Mutations in a nanobody directed at RNA polymerase subunit M

A lone tryptophan, set among tyrosines in a helix near the C-terminus, distinguishes the site considered here. The target was DNA-directed RNA polymerase subunit M from Eubacteriales, possibly a single domain of it, and the binder was a nanobody. All structures and outcomes were computed by a prediction model, not measured, and may not reflect real binding.

Target sequence: MMKVFICPECGSITTVSRRKEIYCHKCGGTRMIPSRLTFSQYSEMDEQQRKDYSESWLYIRNKTRN

Starting nanobody: QVQLVESGGGLVQPGGSLRLSCAASGFTFRNYIMSWVRQAPGEGFEWVSSIFPRGLILDGDSAKGRFTTSRDDAKNTLYLQMSNLQPEDTGVYYCATDSYSTGPWDFDSWGQGTQVTVSS

Here is the predicted structure of the unmutated complex.
């Protein structure tokens, strides 16, 4: 049961099976949060699609901050 | 002249469904991010979902598992299928478009909104 997590600061994506808390190695410790992707969806993406997802996710998060 | 016109709102009982539409004109629809945003009485905006030019959909927490966002580029129309509606979903639902402008809630254009009321 793999889950797809994303760094809210840089958009780095990591897949994990069983961890409760995951930190972004690229940003030096930012707590990662669940993405909206299932593992199946993520696995079917090519490199460009994954980059597009990260950029779009960060864009919307910044657009919709309160 | 950009126009966004929402429709499909109304009064529905808890657990019910509604389909909202947003008819767009005055811009090249297929090239823009389209978003649903809602506002309950006396509250700030809440992002519901966005759909990107190549079909990527991002949903907010309120939409997760209950709402489906889609677009028909041939008809310049954005859709929101809502199911299992609850009283906390009550509010005005806005269609908004964006060409990647910056700033919180700084969308290029907004529609007038359509009222959704969930009450027994």
């Amino acid at each position: 049961m793999m889950k797809v997590f994303i760094c809210p600061e840089c958009g780095s994506i990591t897949t994990v099976s069983r961890r409760k808390e995951i930190y972004c190695h690229k940003c030096g410790g930012t707590r990662m949060i669940p993405s909206r992707l299932t593992f199946s969806q993520y696995s079917e993406m090519d490199e460009q699609q994954r980059k597009d997802y990260s950029e779009s996710w960060l864009y919307i998060r910044n657009k919709t901050r309160n | 002249q950009v126009q966004l016109v929402e429709s499909g709102g109304g009064l529905v009982q808890p657990g019910g469904s509604l389909r909202l539409s947003c008819a767009a004109s005055g811009f090249t629809f297929r090239n823009y991010i389209m978003s649903w945003v809602r506002q309950a009485p006396g509250e700030g905006f809440e992002w519901v979902s966005s759909i990107f030019p190549r079909g990527l959909i991002l949903d907010g927490d309120s939409a997760k598992g209950r709402f489906t966002t889609s677009r028909d580029d041939a008809k310049n129309t954005l859709y929101l299928q809502m199911s299992n509606l609850q009283p906390e979903d009550t509010g005005v639902y806005y269609c908004a478009t964006d060409s990647y402008s910056t700033g919180p809630w700084d969308f290029d254009s907004w529609g007038q909104g359509t009222q959704v009321t969930v009450s027994s």

Residues were numbered sequentially along each chain rather than by an antibody scheme. All mutations were in the binder, and each variant was built on and compared with the best design so far. The starting design could not be placed on the target with confidence.

(1) Serine 50 to tryptophan, in CDR2, was predicted to weaken binding. Neither form had a reliable pose, so no contact could explain the cost of the bulkier side chain. The starting design was kept.

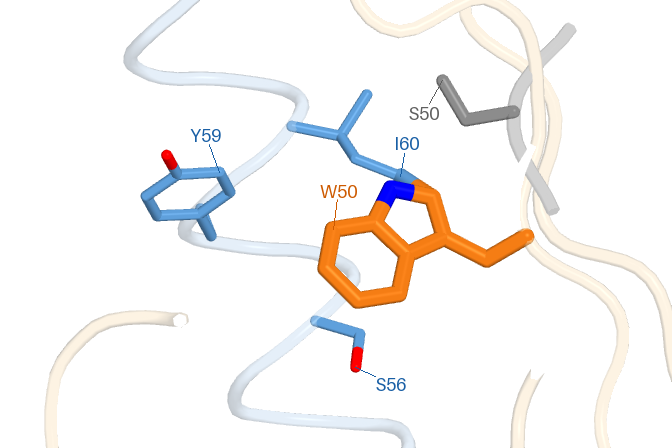
Serine 50 to tryptophan near target Ser56, Tyr59 and Ile60, with the old side chain gray, the new one orange and target residues blue. In every panel, a dashed line is a polar contact in that particular model; the discussion ignores those that don't recur across predictions.

(2) The form with tyrosine 100 to arginine and proline 104 to valine, both in CDR3, was expected to grip the target less tightly. It exchanged an aromatic ring for a charge and freed the loop backbone, but the pose remained uncertain and the cause unclear. Both mutations were dropped.

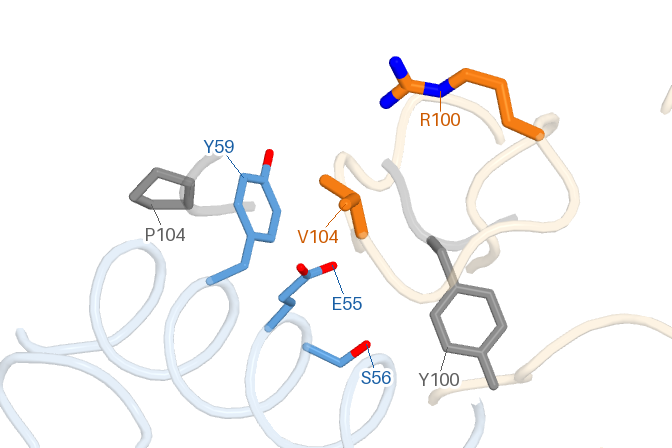
Tyrosine 100 to arginine and proline 104 to valine near target Glu55, Ser56 and Tyr59, with the old binder overlaid on the new pose.

(3) With arginine 54 to tyrosine in CDR2, and aspartate 98 to asparagine and glycine 103 to threonine in CDR3, the binder was predicted to bind less tightly. There was again no dependable pose to interpret, and the starting design stood.

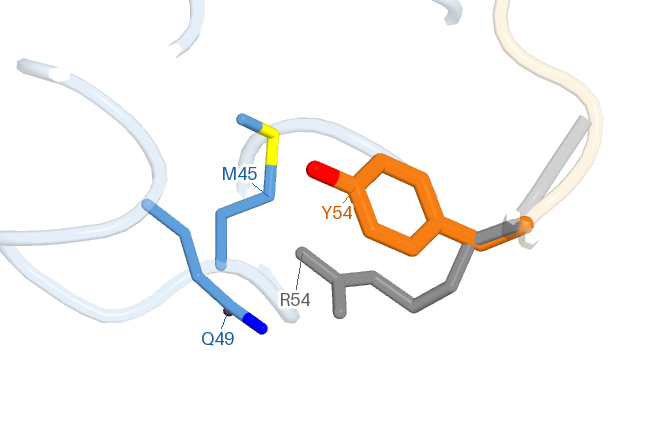
Arginine 54 to tyrosine near target Met45 and Gln49, with the old binder overlaid on the new pose.

(4) After phenylalanine 107 to tryptophan, in CDR3, the predicted affinity was higher. A defined pose emerged, with Trp107 lying against target Lys63. The broader indole ring probably offered a better surface for the lysine's long aliphatic stem. This variant became the best design so far.

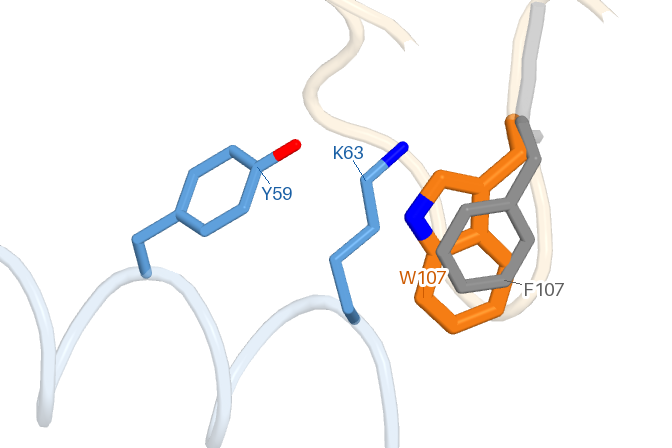
Phenylalanine 107 to tryptophan beside target Tyr59 and Lys63.

(5) Serine 101 to asparagine, in CDR3, left predicted binding about unchanged. The serine had hydrogen-bonded to target Lys63, whereas the asparagine only grazed Tyr59 and Lys63, suggesting that this bond was dispensable. The mutation was not adopted.

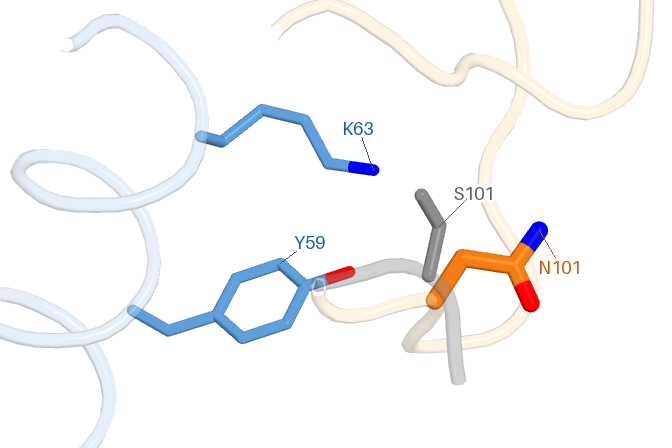
Serine 101 to asparagine beside target Tyr59 and Lys63.

(6) The proline 104 to glutamine form was expected to grip the target far less tightly. The proline had only brushed target Asn62, Lys63 and Arg65, yet without it no reliable pose remained. Its ring may have mattered chiefly by holding CDR3 in shape, and it was retained.

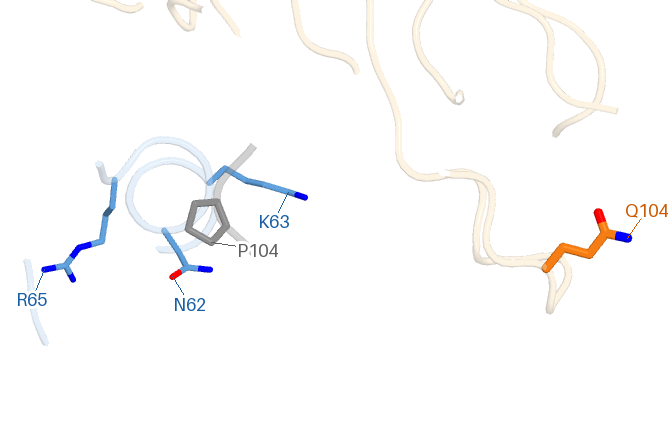
Proline 104 to glutamine near target Asn62, Lys63 and Arg65, overlaid on the earlier pose.

(7) With arginine 54 to tyrosine and leucine 58 to arginine, both in CDR2, the binder was predicted to bind far less tightly. Arg54 had formed a salt bridge with target Asp52, and Leu58 had rested against target Arg36, Tyr53, Ser56 and Ile60. The pose became uncertain. A positive charge on a largely nonpolar patch beside Arg36 was a plausible cause, though not separable from the lost salt bridge. Neither mutation was kept.

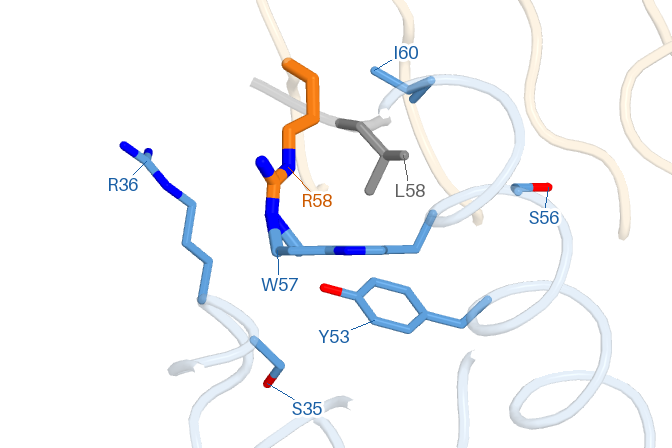
Leucine 58 to arginine among target Arg36, Tyr53, Ser56, Trp57 and Ile60.

(8) After serine 101 to asparagine, threonine 102 to serine and glycine 103 to arginine, all in CDR3, the computed affinity was higher. Position 102 gave up a main-chain hydrogen bond to target Asn62, keeping only light contact with Asn62 and Lys63. Asn101 and Arg103 now bonded to Lys63 through their main chains, replacing the serine's bond and the glycine's faint contact. The loop may have settled better around the lysine, but no single mutation could be credited. All three were carried forward.

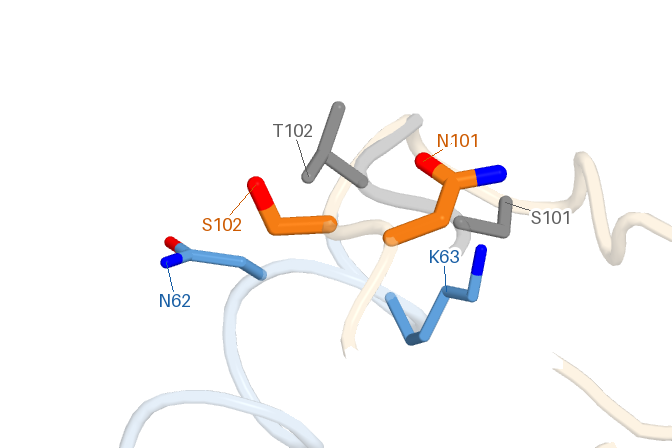
Serine 101 to asparagine and threonine 102 to serine beside target Asn62 and Lys63.

(9) Aspartate 59 to asparagine in CDR2, together with tyrosine 100 to methionine, was predicted to weaken binding greatly. The main chain of binder Asp59 had bonded to target Arg36, and Tyr100 had lightly touched target Tyr59. No trustworthy pose survived. Losing either the negative charge near Arg36 or the aromatic ring could have been responsible, and the pair was discarded.

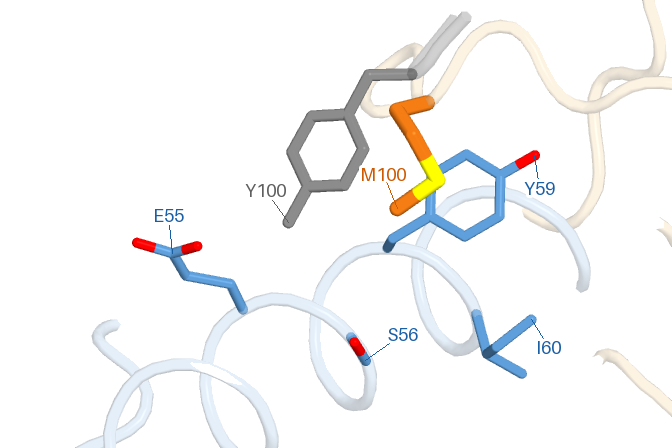
Tyrosine 100 to methionine near target Glu55, Ser56, Tyr59 and Ile60, overlaid on the earlier pose.

(10) The arginine 54 to serine form was expected to grip the target about as tightly. A hydrogen bond replaced the salt bridge to target Asp52, and binder Lys64 no longer lay close to the like-charged target Arg36. These changes may have offset each other, or the salt bridge may have contributed little. The best design so far was unchanged.

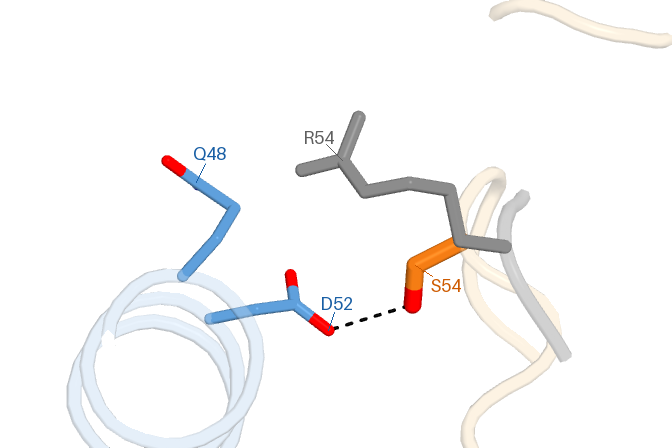
Arginine 54 to serine beside target Gln48 and Asp52.

(11) With arginine 54 to aspartate and leucine 56 to histidine in CDR2, plus proline 104 to tryptophan, the binder was predicted to bind far less tightly. The new aspartate would have faced the like charge of target Asp52, the histidine replaced a nonpolar contact with target Tyr53, and CDR3 lost its proline. Any of these could have left the pose unresolved, and none was kept.

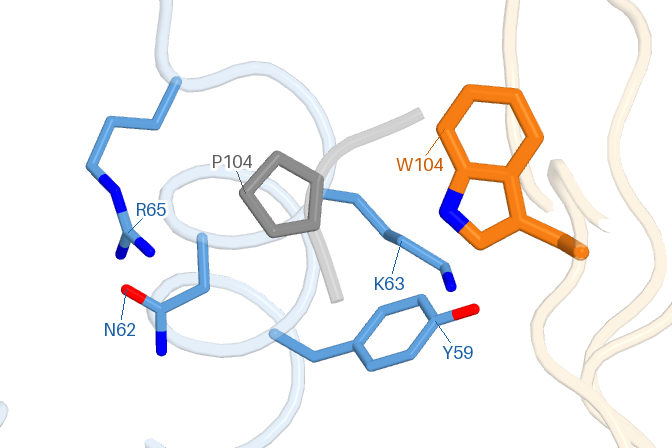
Proline 104 to tryptophan near target Tyr59, Asn62, Lys63 and Arg65, overlaid on the earlier pose.

(12) After aspartate 98 to threonine and aspartate 106 to tyrosine, both in CDR3, the predicted affinity was much lower. Asp98 had lain against target Tyr59, hydrogen-bonded to it and formed a salt bridge with Lys63, which the main chain of Asp106 also engaged. The variant had no reliable pose, probably because negative charge was stripped from around the lysine. Both aspartates stayed.

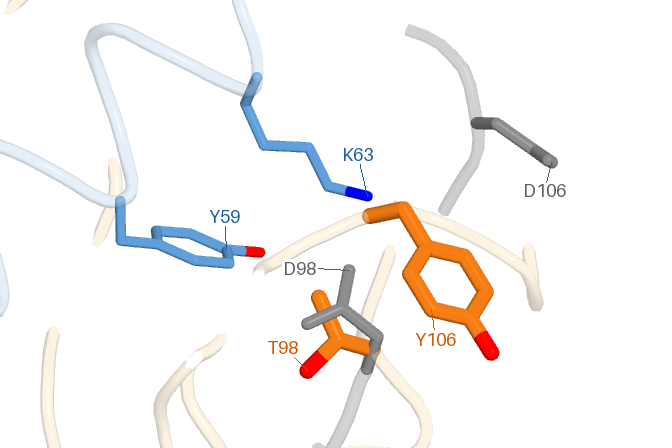
Aspartate 98 to threonine and aspartate 106 to tyrosine near target Tyr59 and Lys63, overlaid on the earlier pose.

(13) Serine 50 to glycine with proline 104 to valine was predicted to weaken binding sharply. Ser50 had only skimmed target Ile60, and the proline's contacts were similarly light, so lost contacts hardly explained the loss of a defined pose. Both mutations could have loosened the backbone, and they were set aside.

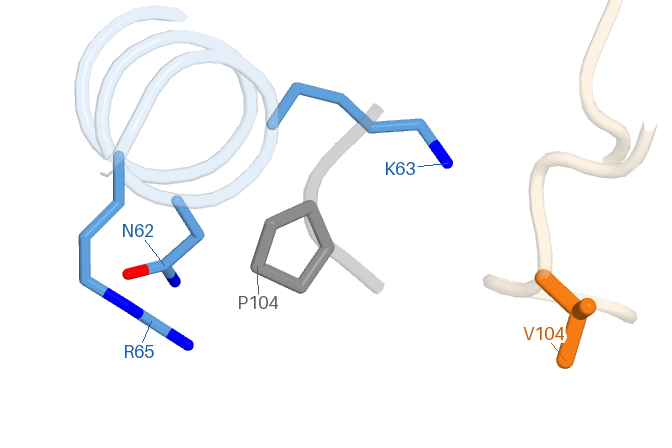
Proline 104 to valine near target Asn62, Lys63 and Arg65, overlaid on the earlier pose.

(14) The form with isoleucine 33 to threonine in CDR1 and leucine 58 to aspartate was expected to grip the target far less tightly. Ile33 had pressed against target Tyr59, and Leu58 against Tyr53, Ser56 and Ile60. The variant could not be placed reliably, perhaps because polar groups would have had to shed water to meet this nonpolar helix face. It was not retained.

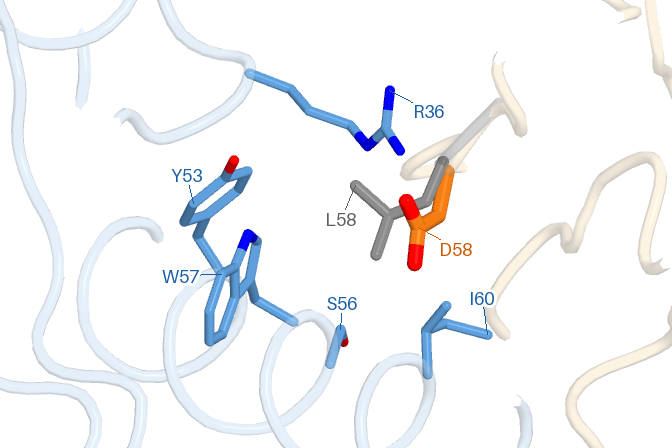
Leucine 58 to aspartate near target Arg36, Tyr53, Ser56, Trp57 and Ile60, overlaid on the earlier pose.

(15) With isoleucine 33 to methionine and aspartate 98 to lysine, the binder was predicted to bind far less tightly. Both original residues had contacted target Tyr59, and the pose became uncertain without them. Turning the salt-bridge partner of target Lys63 into a like charge was a likely cause, although the flexible methionine may have contributed. Both mutations were dropped.

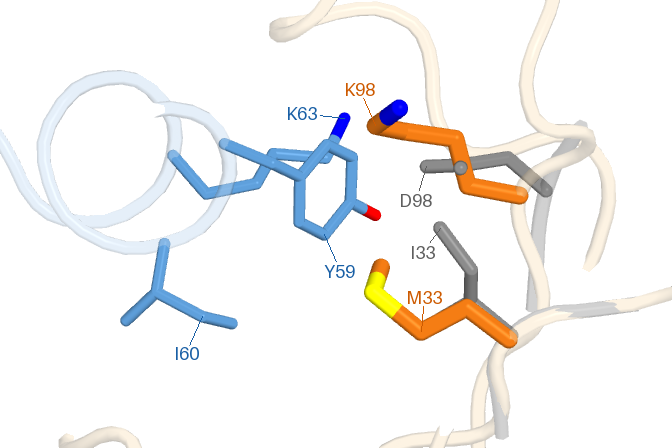
Aspartate 98 to lysine and isoleucine 33 to methionine near target Tyr59, Ile60 and Lys63, overlaid on the earlier pose.

(16) After serine 50 to asparagine and proline 104 to glutamine, the computed affinity was much lower. The light contacts with target Ile60, Asn62, Lys63 and Arg65 gave way to an unresolved pose. The glutamine alone had done as much in variant 6, so it may have sufficed here. The variant was discarded.

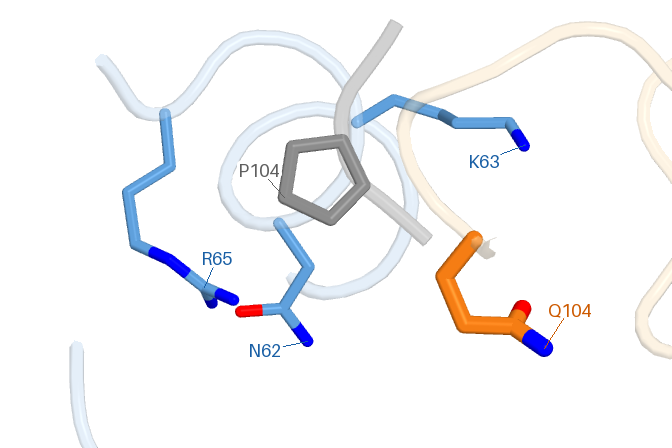
Proline 104 to glutamine near target Asn62, Lys63 and Arg65, overlaid on the earlier pose.

(17) Threonine 28 to isoleucine with phenylalanine 29 to valine, both in CDR1, was predicted to strengthen binding. Neither position touched the target consistently before or after, so contacts did not explain the gain, which may have come from a change in loop shape. This variant became the best design so far.

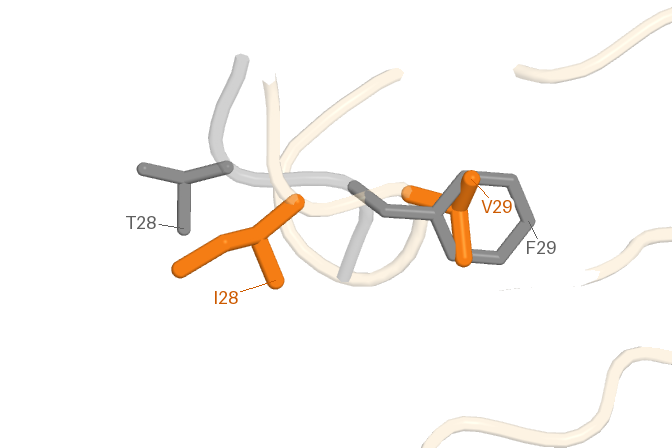
Threonine 28 to isoleucine and phenylalanine 29 to valine, with no target residue close enough to be drawn.

(18) The form with arginine 54 to serine and, in CDR3, serine 99 to arginine was expected to grip the target more tightly. Ser54 rested against target Asp52 in place of the salt bridge, while position 99 made no lasting contact in either form. Ser54 alone had been neutral in variant 10, hinting at an indirect role for Arg99 or the combination, but the contacts offered no explanation. Both mutations were kept.

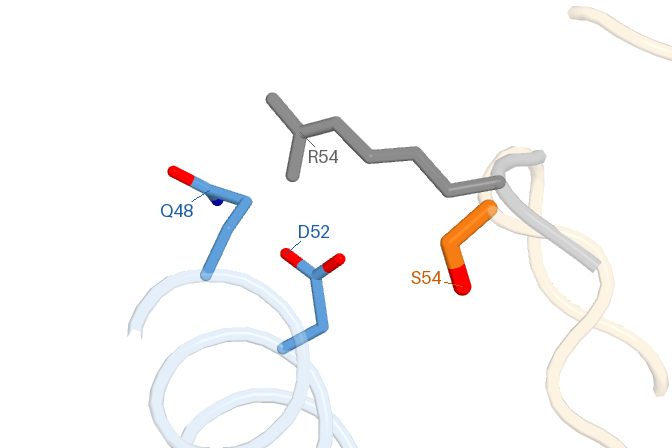
Arginine 54 to serine beside target Gln48 and Asp52.

Variant 18 was the best design overall, carrying Ile28, Val29, Ser54, Arg99, Asn101, Ser102, Arg103 and Trp107. It was predicted to bind far better than the starting design, although its modelled interface was only moderately certain.

Final nanobody: QVQLVESGGGLVQPGGSLRLSCAASGFIVRNYIMSWVRQAPGEGFEWVSSIFPSGLILDGDSAKGRFTTSRDDAKNTLYLQMSNLQPEDTGVYYCATDRYNSRPWDWDSWGQGTQVTVSS

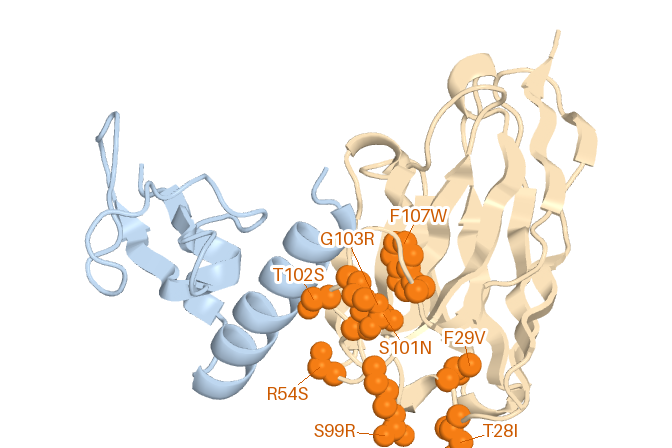
The final complex, with the target pale blue, the binder pale orange and side chains that differ from the start as orange spheres.

The predictions favored a binder that wrapped CDR3 around target Tyr59 and Lys63. Binder Asp98 engaged both, as did Trp107, whose indole hydrogen-bonded to the tyrosine and lay against the lysine. The main chains of binder residues 101, 103, 105 and 106 also bonded to Lys63, while Pro104 and Trp105 met target Arg65. Along the helix, the models favored nonpolar or aromatic side chains: binder Ile33, Phe52 and Tyr100 on target Tyr59, and binder Trp47, Phe52, Leu56 and Leu58 across target Tyr53, Ser56 and Ile60. Binder position 54, facing target Asp52, accepted either arginine or serine.

The predictions disfavored replacing Pro104, removing or reversing the charge of Asp98, putting a charge at binder position 58, and replacing binder Ser50. Of these, only glutamine at 104 and tryptophan at 50 were tested alone, so the other cautions rested on combined mutations.